Scientist: The target is a response regulator from Algoriphagus, possibly just one domain of it: MKKKKILVVEDNMINRLMLQRYLEINGYHVQAASNGIDAIDQIKVNNLPDLIVTDLEMPYMNGYQFLKMLRENEPTRQLPVIAISSFDLISEDKLHGHCFDQYLYKPFSLESLRDEIRHVMEDKLNSVLSD

The starting design is an 84-residue minibinder: NKEEARAELEKLAAALGEQLGEPVTPERFRAFARKLRKLKTDAEKRALARKEYPKVKDKLFDPKHNLPKNGAQLVDLYWDEIEQ

Backbone model:
Amino acid sequence: MKKKKILVVEDNMINRLMLQRYLEINGYHVQAASNGIDAIDQIKVNNLPDLIVTDLEMPYMNGYQFLKMLRENEPTRQLPVIAISSFDLISEDKLHGHCFDQYLYKPFSLESLRDEIRHVMEDKLNSVLSD
Amino acid sequence: NKEEARAELEKLAAALGEQLGEPVTPERFRAFARKLRKLKTDAEKRALARKEYPKVKDKLFDPKHNLPKNGAQLVDLYWDEIEQ
């Protein structure tokens, strides 16, 4: 059985390791990137992740810029993206007409992240099957 | 196996050392983890974490900004490697 692949984008090394370890224990293949540029370098057209979890505040390329790049490229336009954010950082002006699929607001539990990932993946599967 | 477990603990220790601004070895973290697991309450665990890593001052364990709380979550996630 092929494990679903999650790309985690988080600039804090401890948080990145912890998220990766937790999701691996929960049955996912996990890739981790330290910012949006690193994340783009890891995304391959012939081996796309099934879901992306990204922090919004990161150096070099933040989560908003990263979302924009994903949504403006055909191979990645439809990838589900969950944003991790402080509540006060989300602004419609920074989204430039693009949307994250879901938000997790700090502080959050690892279990709530797992549950949100399952929810987003189920919605994607149901959408494909209903067509 | 023991080599894979040691490699994972070395990655974690390096990340902790970078965050704390001081060296953290796998051996230091294992000793901390074993002490932490013997404690029964979150208050005792939090006190041990503050004693062992005083430069953190809850920054690494602040539930508002970072995971884990008091180090217990981190120890639990790596317990298999710690026991190797």

How does it sit?

Colleague: Mainly on two helices. From binder helix 1, Ala15 and Glu18 rest against target Met13, while Leu16 and Gln19 meet target Ile14, as does the binder's loop residue Leu60. From helix 4, Leu77 lies on target Met18 and Tyr22 and makes a backbone hydrogen bond to target Arg21. Binder Tyr78 leans on that arginine, and Glu81 forms a salt bridge with it. These structures are computed, so every binding effect is a prediction too, with nothing measured.

Scientist: What does L67F/G71A/Y78F do to the binder?

Colleague: It ranks far better and becomes the parent, with a shifted pose. Loop residue Leu67 grazes target Ile14, Asn15 and Phe108, whereas Phe67 brushes only Ile14. Position 71 in helix 4 has no steady contact either way, though alanine may firm up the helix. Phe78 gives up the hydroxyl and still lies against target Arg21. No single change can take the credit.

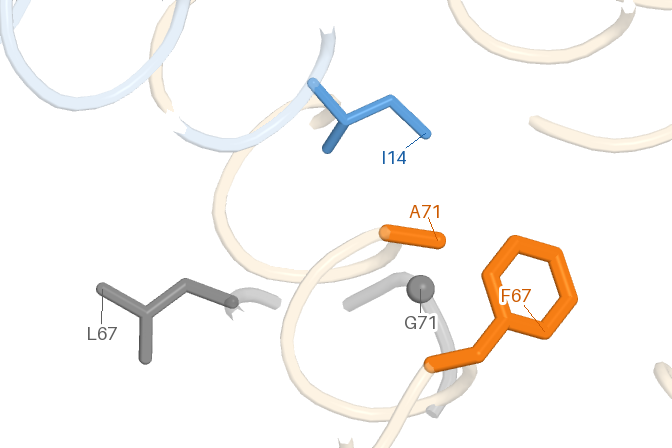
L67F and G71A near target Ile14, with the old binder laid onto the new pose, old side chains gray, new ones orange and target residues blue. Each close-up shows one of several predicted models, with close polar atoms joined by dashes; the description keeps to bonds found in a majority of the models.

Scientist: And L74F on that parent?

Colleague: Predicted affinity rises, so Phe74 is carried forward. Like the leucine, it sits in helix 4 against target Ile14, Leu17 and Met18, a nonpolar patch that can evidently accommodate a ring. Binder Glu18 also gains a hydrogen bond to the backbone of target Met13, and Phe78 reaches target Leu17. The benefit may come from these surrounding adjustments.

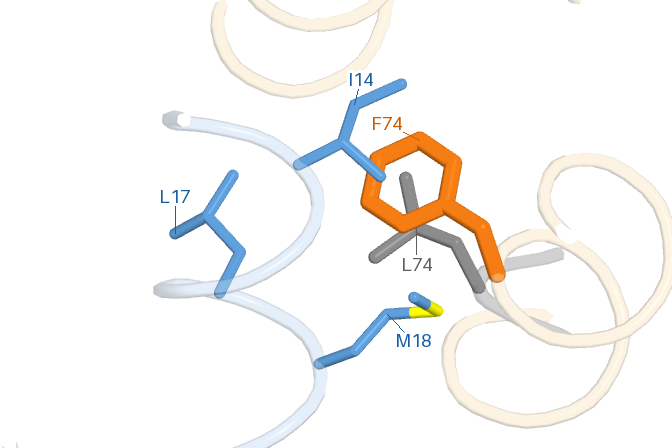
L74F beside target Ile14, Leu17 and Met18.

Scientist: What about A31E?

Colleague: It ranks far worse, and the parent stays. Ala31, in helix 2, has no lasting contact with the target, yet the glutamate variant has no reliable binding pose. The contacts don't explain this.

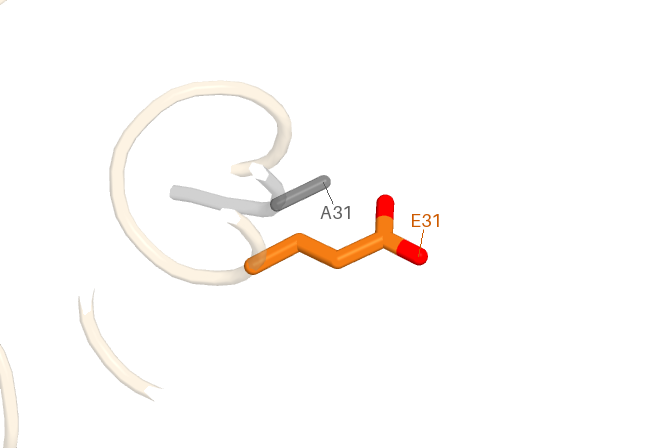
A31E, with no target residue near enough to draw.

Scientist: How does F74M/L77P/F78Y fare?

Colleague: Predicted affinity falls sharply, and no pose can be trusted. All three sit in helix 4, where the parent's side chains cover target Ile14, Leu17, Met18, Arg21 and Tyr22. Proline is a plausible culprit because it disrupts helical hydrogen bonding, but its effect isn't isolated.

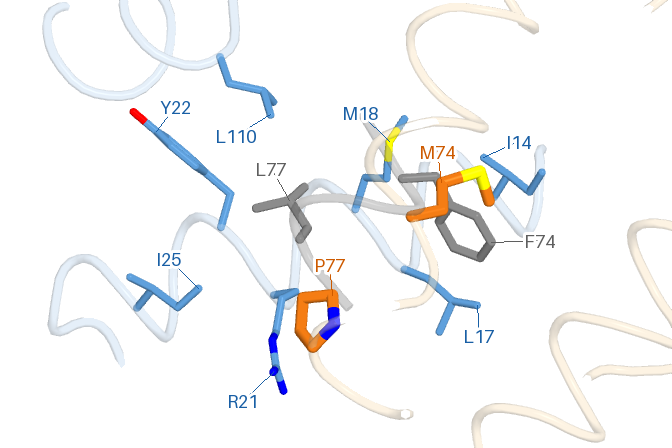
F74M and L77P laid onto the parent's pose, near target Ile14, Leu17, Met18, Arg21 and Tyr22.

Scientist: And N1D?

Colleague: This ranks far below the parent. Asn1, at the binder's tip, doesn't steadily touch the target, but with aspartate the placement becomes uncertain. The added negative charge removes no identifiable contact, so the cause is unclear.

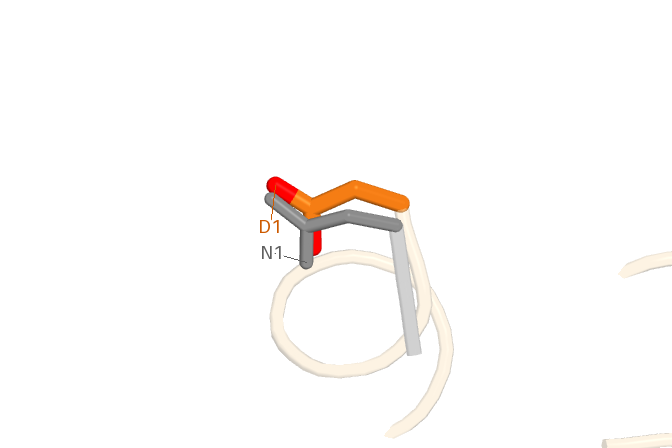
N1D, with no target residue within drawing range.

Scientist: What happens with V24I?

Colleague: It ranks far worse, without a dependable pose. Val24 is a loop residue with no steady hold on the target, and isoleucine adds just one carbon. The interface offers no explanation, which cautions against reading detailed chemistry into every lost pose.

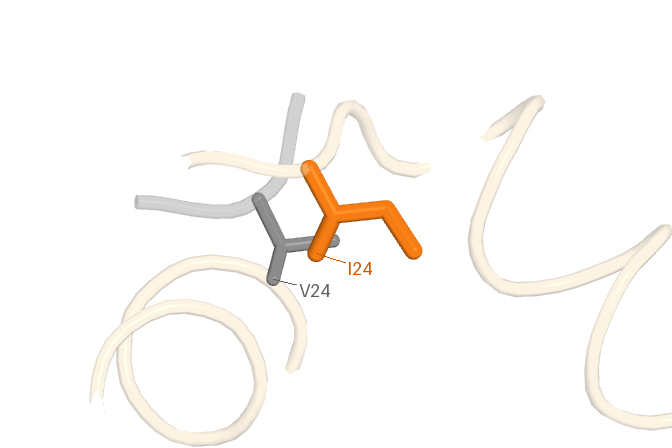
V24I laid onto the parent's pose, with no target residue close enough to show.

Scientist: How about A15N/E18D?

Colleague: Predicted affinity falls steeply. In the parent's helix 1, Ala15 nestles against target Met13 and Ile14, and Glu18 both lies along Met13 and hydrogen-bonds to its backbone. The variant has no convincing pose. Asparagine may be too polar for that spot, or aspartate too short to reach.

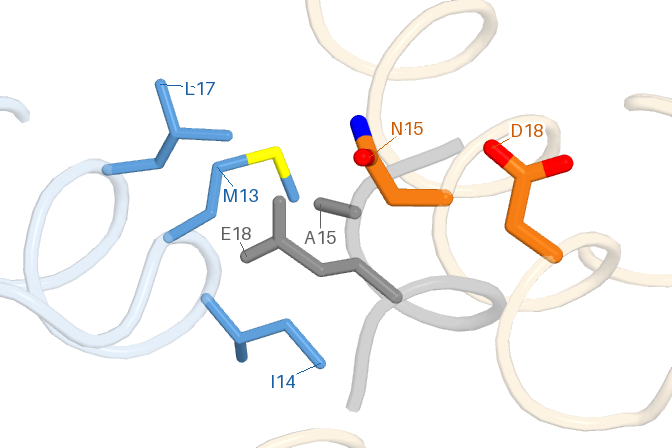
A15N and E18D near target Met13, Ile14 and Leu17.

Scientist: What does A15S/K64F/F78V give?

Colleague: A far worse ranking, with the pose unresolved. Serine puts a hydroxyl where alanine meets target Met13 and Ile14. Phenylalanine cannot make the hydrogen bond from loop residue Lys64 to target Ser86, and valine lacks Phe78's reach toward target Leu17 and Arg21. Any of these could contribute.

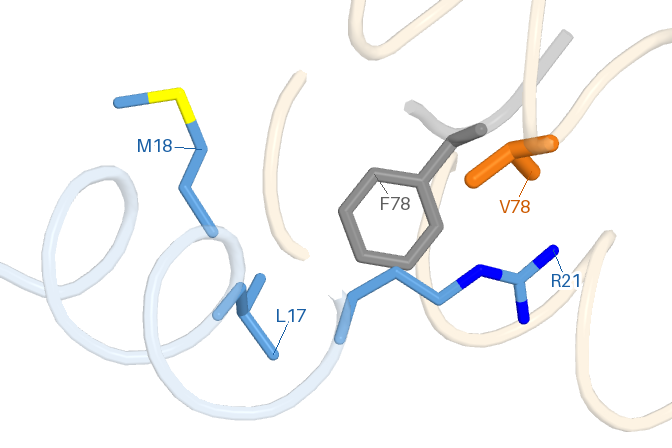
F78V laid onto the parent's pose, near target Leu17, Met18 and Arg21.

Scientist: And L16V/K64Y/F74E?

Colleague: Predicted affinity falls a long way, and no reliable complex emerges. Leu16 in helix 1 only skims target Ile14, while Lys64 bonds to target Ser86. Tyrosine removes a positive charge near acidic target residues, and Glu74 would bring a negative one to the greasy patch of target Ile14, Leu17 and Met18. Both look unfavorable, though they can't be separated.

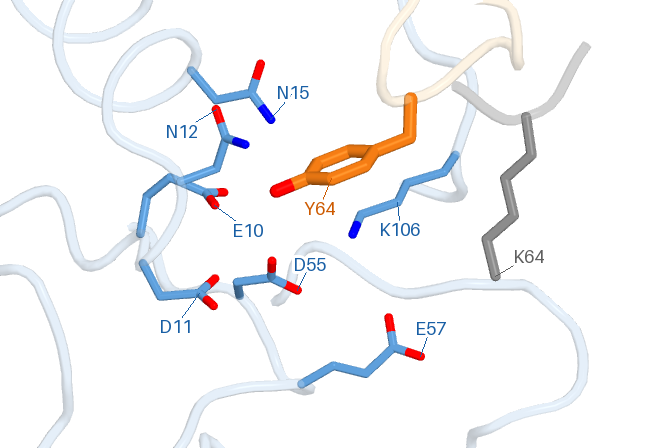
K64Y laid onto the parent's pose, near target Glu10, Asp11, Asp55, Glu57 and Lys106.

Scientist: Where does A15Q/E18R/E81Y land?

Colleague: It ranks far worse, with no settled placement. The compact Ala15 and acidic Glu18, both against target Met13, become longer, and the latter reverses charge. In helix 4, tyrosine cannot reproduce Glu81's salt bridge to target Arg21. Crowding or lost charge pairing could be responsible.

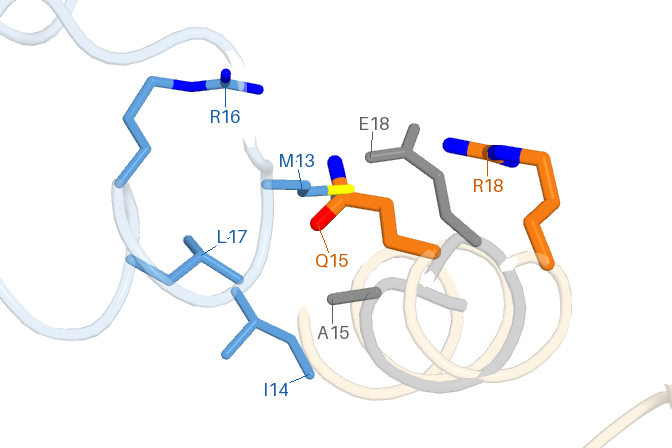
A15Q and E18R laid onto the parent's pose, beside target Met13, Ile14, Arg16 and Leu17.

Scientist: What of K11Y/N70L/L77K?

Colleague: Predicted affinity falls heavily. In the parent, Lys11 of helix 1 rests on target Met13, Asn70 of helix 4 hydrogen-bonds to target Asn15, and Leu77 covers target Met18, Arg21 and Tyr22. The variant has no credible pose. Leucine's side chain cannot hydrogen-bond, and Lys77 would put positive charge beside the arginine, so there are several suspects.

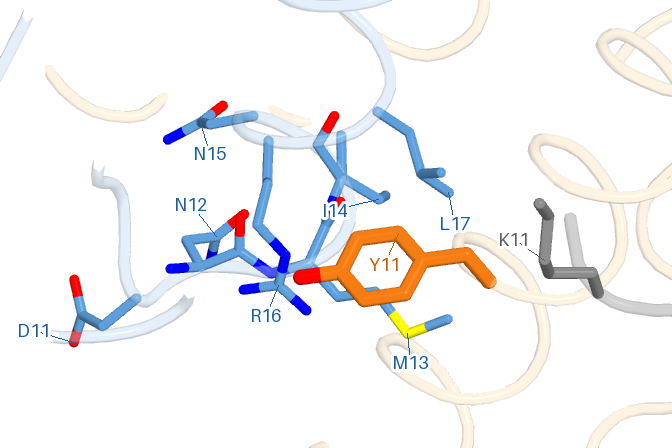
K11Y laid onto the parent's pose, near target Asn12, Met13, Ile14 and Arg16.

Scientist: And F74M/E81Y?

Colleague: The pair ranks far worse and leaves the pose in doubt. Methionine stays hydrophobic but is more flexible than the ring lying on target Ile14, Leu17 and Met18. Tyrosine removes the charge that pairs with target Arg21. Which matters more is unresolved.

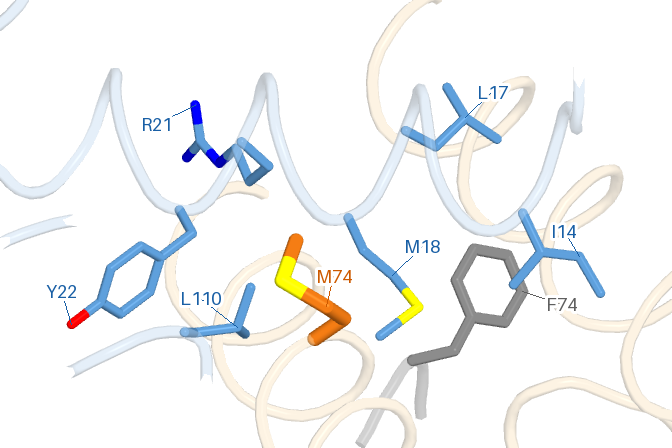
F74M near target Ile14, Leu17, Met18, Arg21 and Tyr22.

Scientist: How does K64F/F74V/F78Y compare?

Colleague: Far worse than the parent, with no trustworthy pose. It removes the lysine that bonds to target Ser86, and the short Val74 may cover target Ile14, Leu17 and Met18 poorly. Tyr78 adds a hydroxyl near target Leu17 and Arg21, but the starting design docks with that tyrosine, so it needn't prevent a pose by itself.

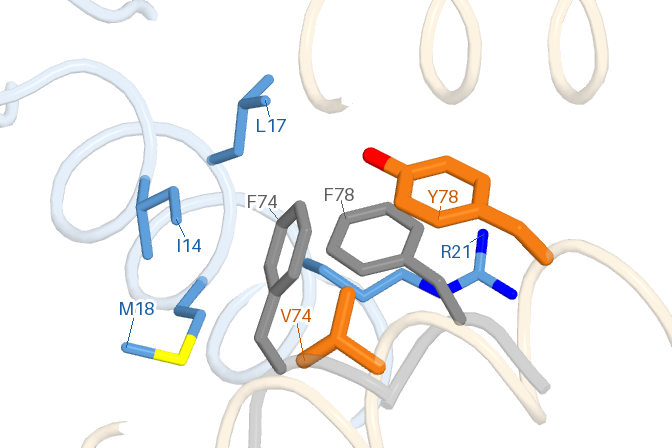
F74V and F78Y laid onto the parent's pose, beside target Ile14, Leu17, Met18 and Arg21.

Scientist: What about E18I/N70Y?

Colleague: Predicted affinity falls markedly, and the binder's position is uncertain. Isoleucine cannot make Glu18's side-chain hydrogen bond to the backbone of target Met13. Tyrosine adds considerable bulk where Asn70 bonds to target Asn15. The pair doesn't reveal which is at fault.

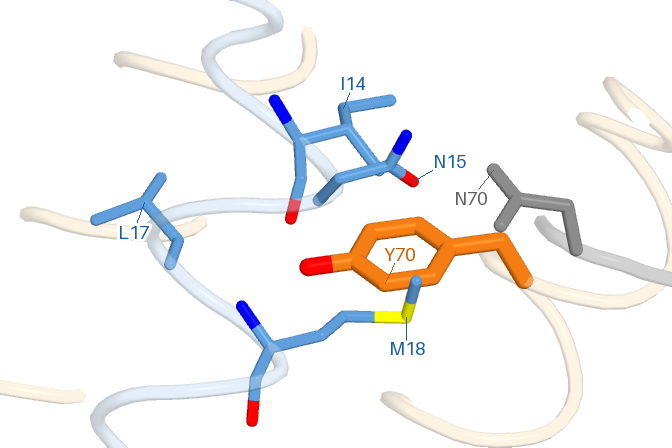
N70Y laid onto the parent's pose, near target Ile14, Asn15, Leu17 and Met18.

Scientist: And L77I/F78A?

Colleague: This variant ranks far worse and finds no firm pose. Isoleucine branches closer to the backbone than Leu77 and may fit target Met18, Arg21 and Tyr22 differently. Alanine strips away the ring that meets target Leu17 and Arg21. Together they probably erode helix 4's packing.

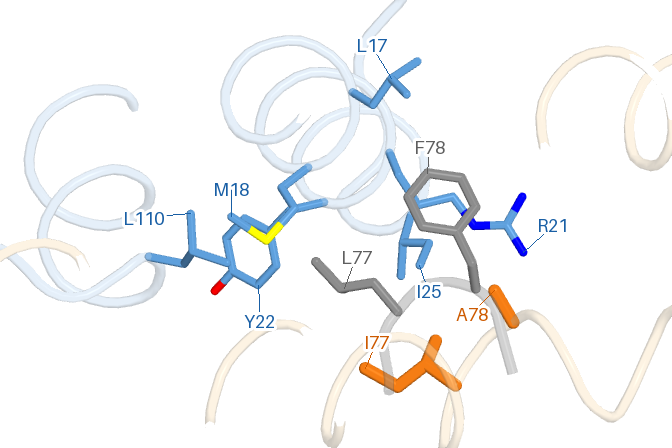
L77I and F78A laid onto the parent's pose, near target Leu17, Met18, Arg21 and Tyr22.

Scientist: What happens with Q19T/N70Y?

Colleague: It ranks worse, so the parent stays. Tyr70 keeps a hydrogen bond to target Asn15, adds one to its backbone, and presses against target Ile14, Asn15 and Met18. But where Gln19 in helix 1 sits against target Ile14, the shorter threonine only grazes it and target Asn12. Binder Glu18 also loses its packing on target Met13, and Lys64 its bond to target Ser86. So tyrosine can fit here, but the losses seem to outweigh its gains.

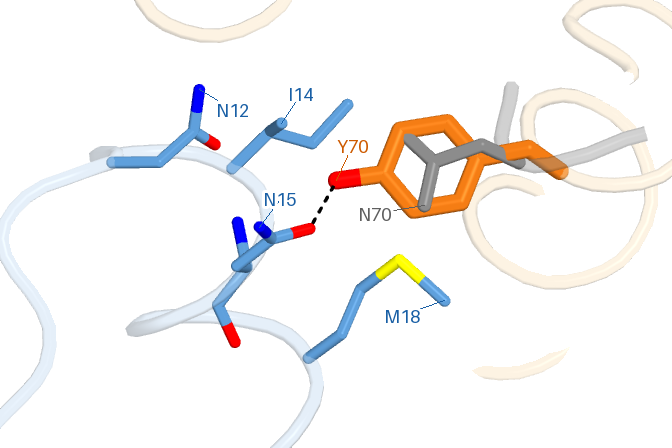
N70Y among target Asn12, Ile14, Asn15 and Met18.

Scientist: How does L12G/E81F do?

Colleague: Predicted affinity falls greatly. Position 12 in helix 1 only brushes target Leu17 with either residue, though glycine may loosen the helix. Phe81 lies against target Arg21, replacing the salt bridge with packing. The pose shifts, and binder His65 meets target Asn15, but the hydrogen bonds from Glu18 to target Met13 and from Lys64 to target Ser86 disappear. Either change could be behind this.

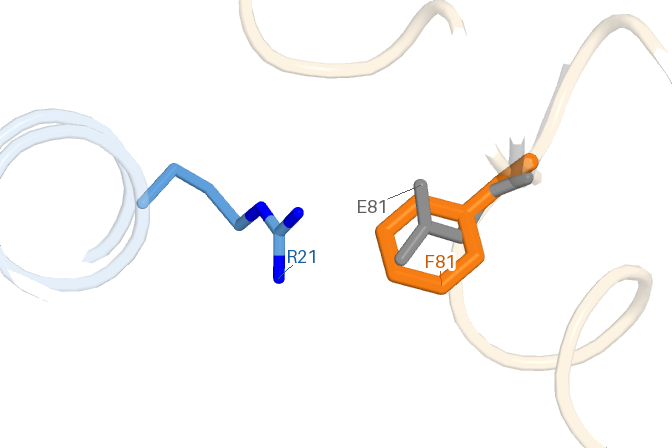
E81F beside target Arg21, with the old binder laid onto the new pose.

Scientist: And K69S/F74L?

Colleague: It ranks better and becomes the parent. Position 69 in helix 4 has no steady contact before or after, and the restored Leu74 still covers target Ile14, Leu17 and Met18. Binder Gln19 gains a hydrogen bond to target Asn12, Asn70 now meets target Ile14, and Lys64 trades target Ser86 for a salt bridge with target Glu57. Glu18 loses its bond to target Met13, and Phe78 leaves target Leu17. Since L74F alone ranks better in the earlier parent, the gain may depend on Ser69 or on the combination.

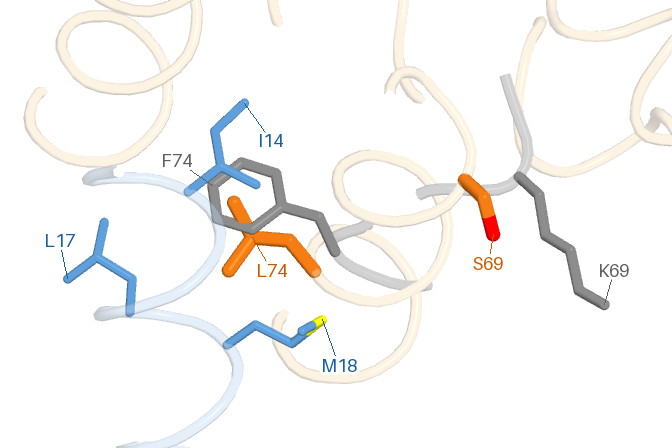
F74L and K69S, with target Ile14, Leu17 and Met18.

Scientist: Which design comes out best overall?

Colleague: That one, which is the starting design plus L67F/K69S/G71A/Y78F. It ranks far better than the start, and its predicted interface is confident: NKEEARAELEKLAAALGEQLGEPVTPERFRAFARKLRKLKTDAEKRALARKEYPKVKDKLFDPKHNFPSNAAQLVDLFWDEIEQ

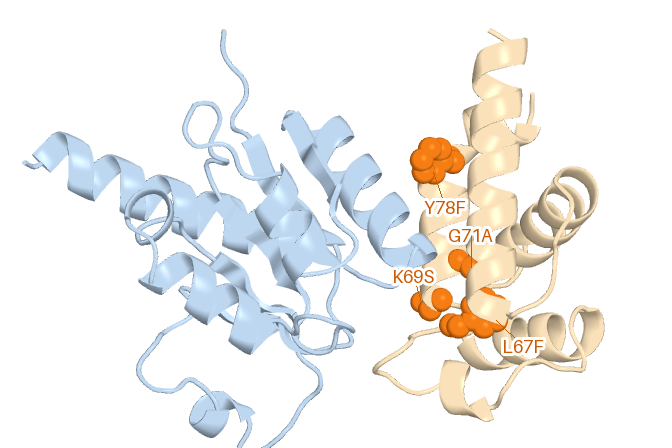
The final complex, with the target pale blue, the binder pale orange and side chains that differ from the start as orange spheres.

Scientist: So what does this target want from a binder?

Colleague: The predictions favor hydrophobic coverage of target Ile14, Leu17, Met18 and Tyr22. Binder helix 4 supplies it with leucine or phenylalanine at 74 and leucine at 77, helped by Gln73 on Met18. Target Arg21 is met by Phe78, the backbone of Leu77 and acidic Glu81. In binder helix 1, small Ala15 and longer Glu18 fit against target Met13, while the binder's loop residues Phe67 and Pro63 rest on target Ile14 and Pro107, respectively.

Around that core, they favor polar partners: binder Gln19 for target Asn12, Asn70 for target Asn15, and positively charged Lys64 for target Glu57.

They disfavor variants that put charge or proline into helix 4's hydrophobic face, shrink Phe78, enlarge Ala15, or swap Lys64 or Glu81 for an aromatic. Those changes all come in combinations, so each warning is tentative. Even positions away from the target need care, since A31E, N1D and V24I each rank far worse alone.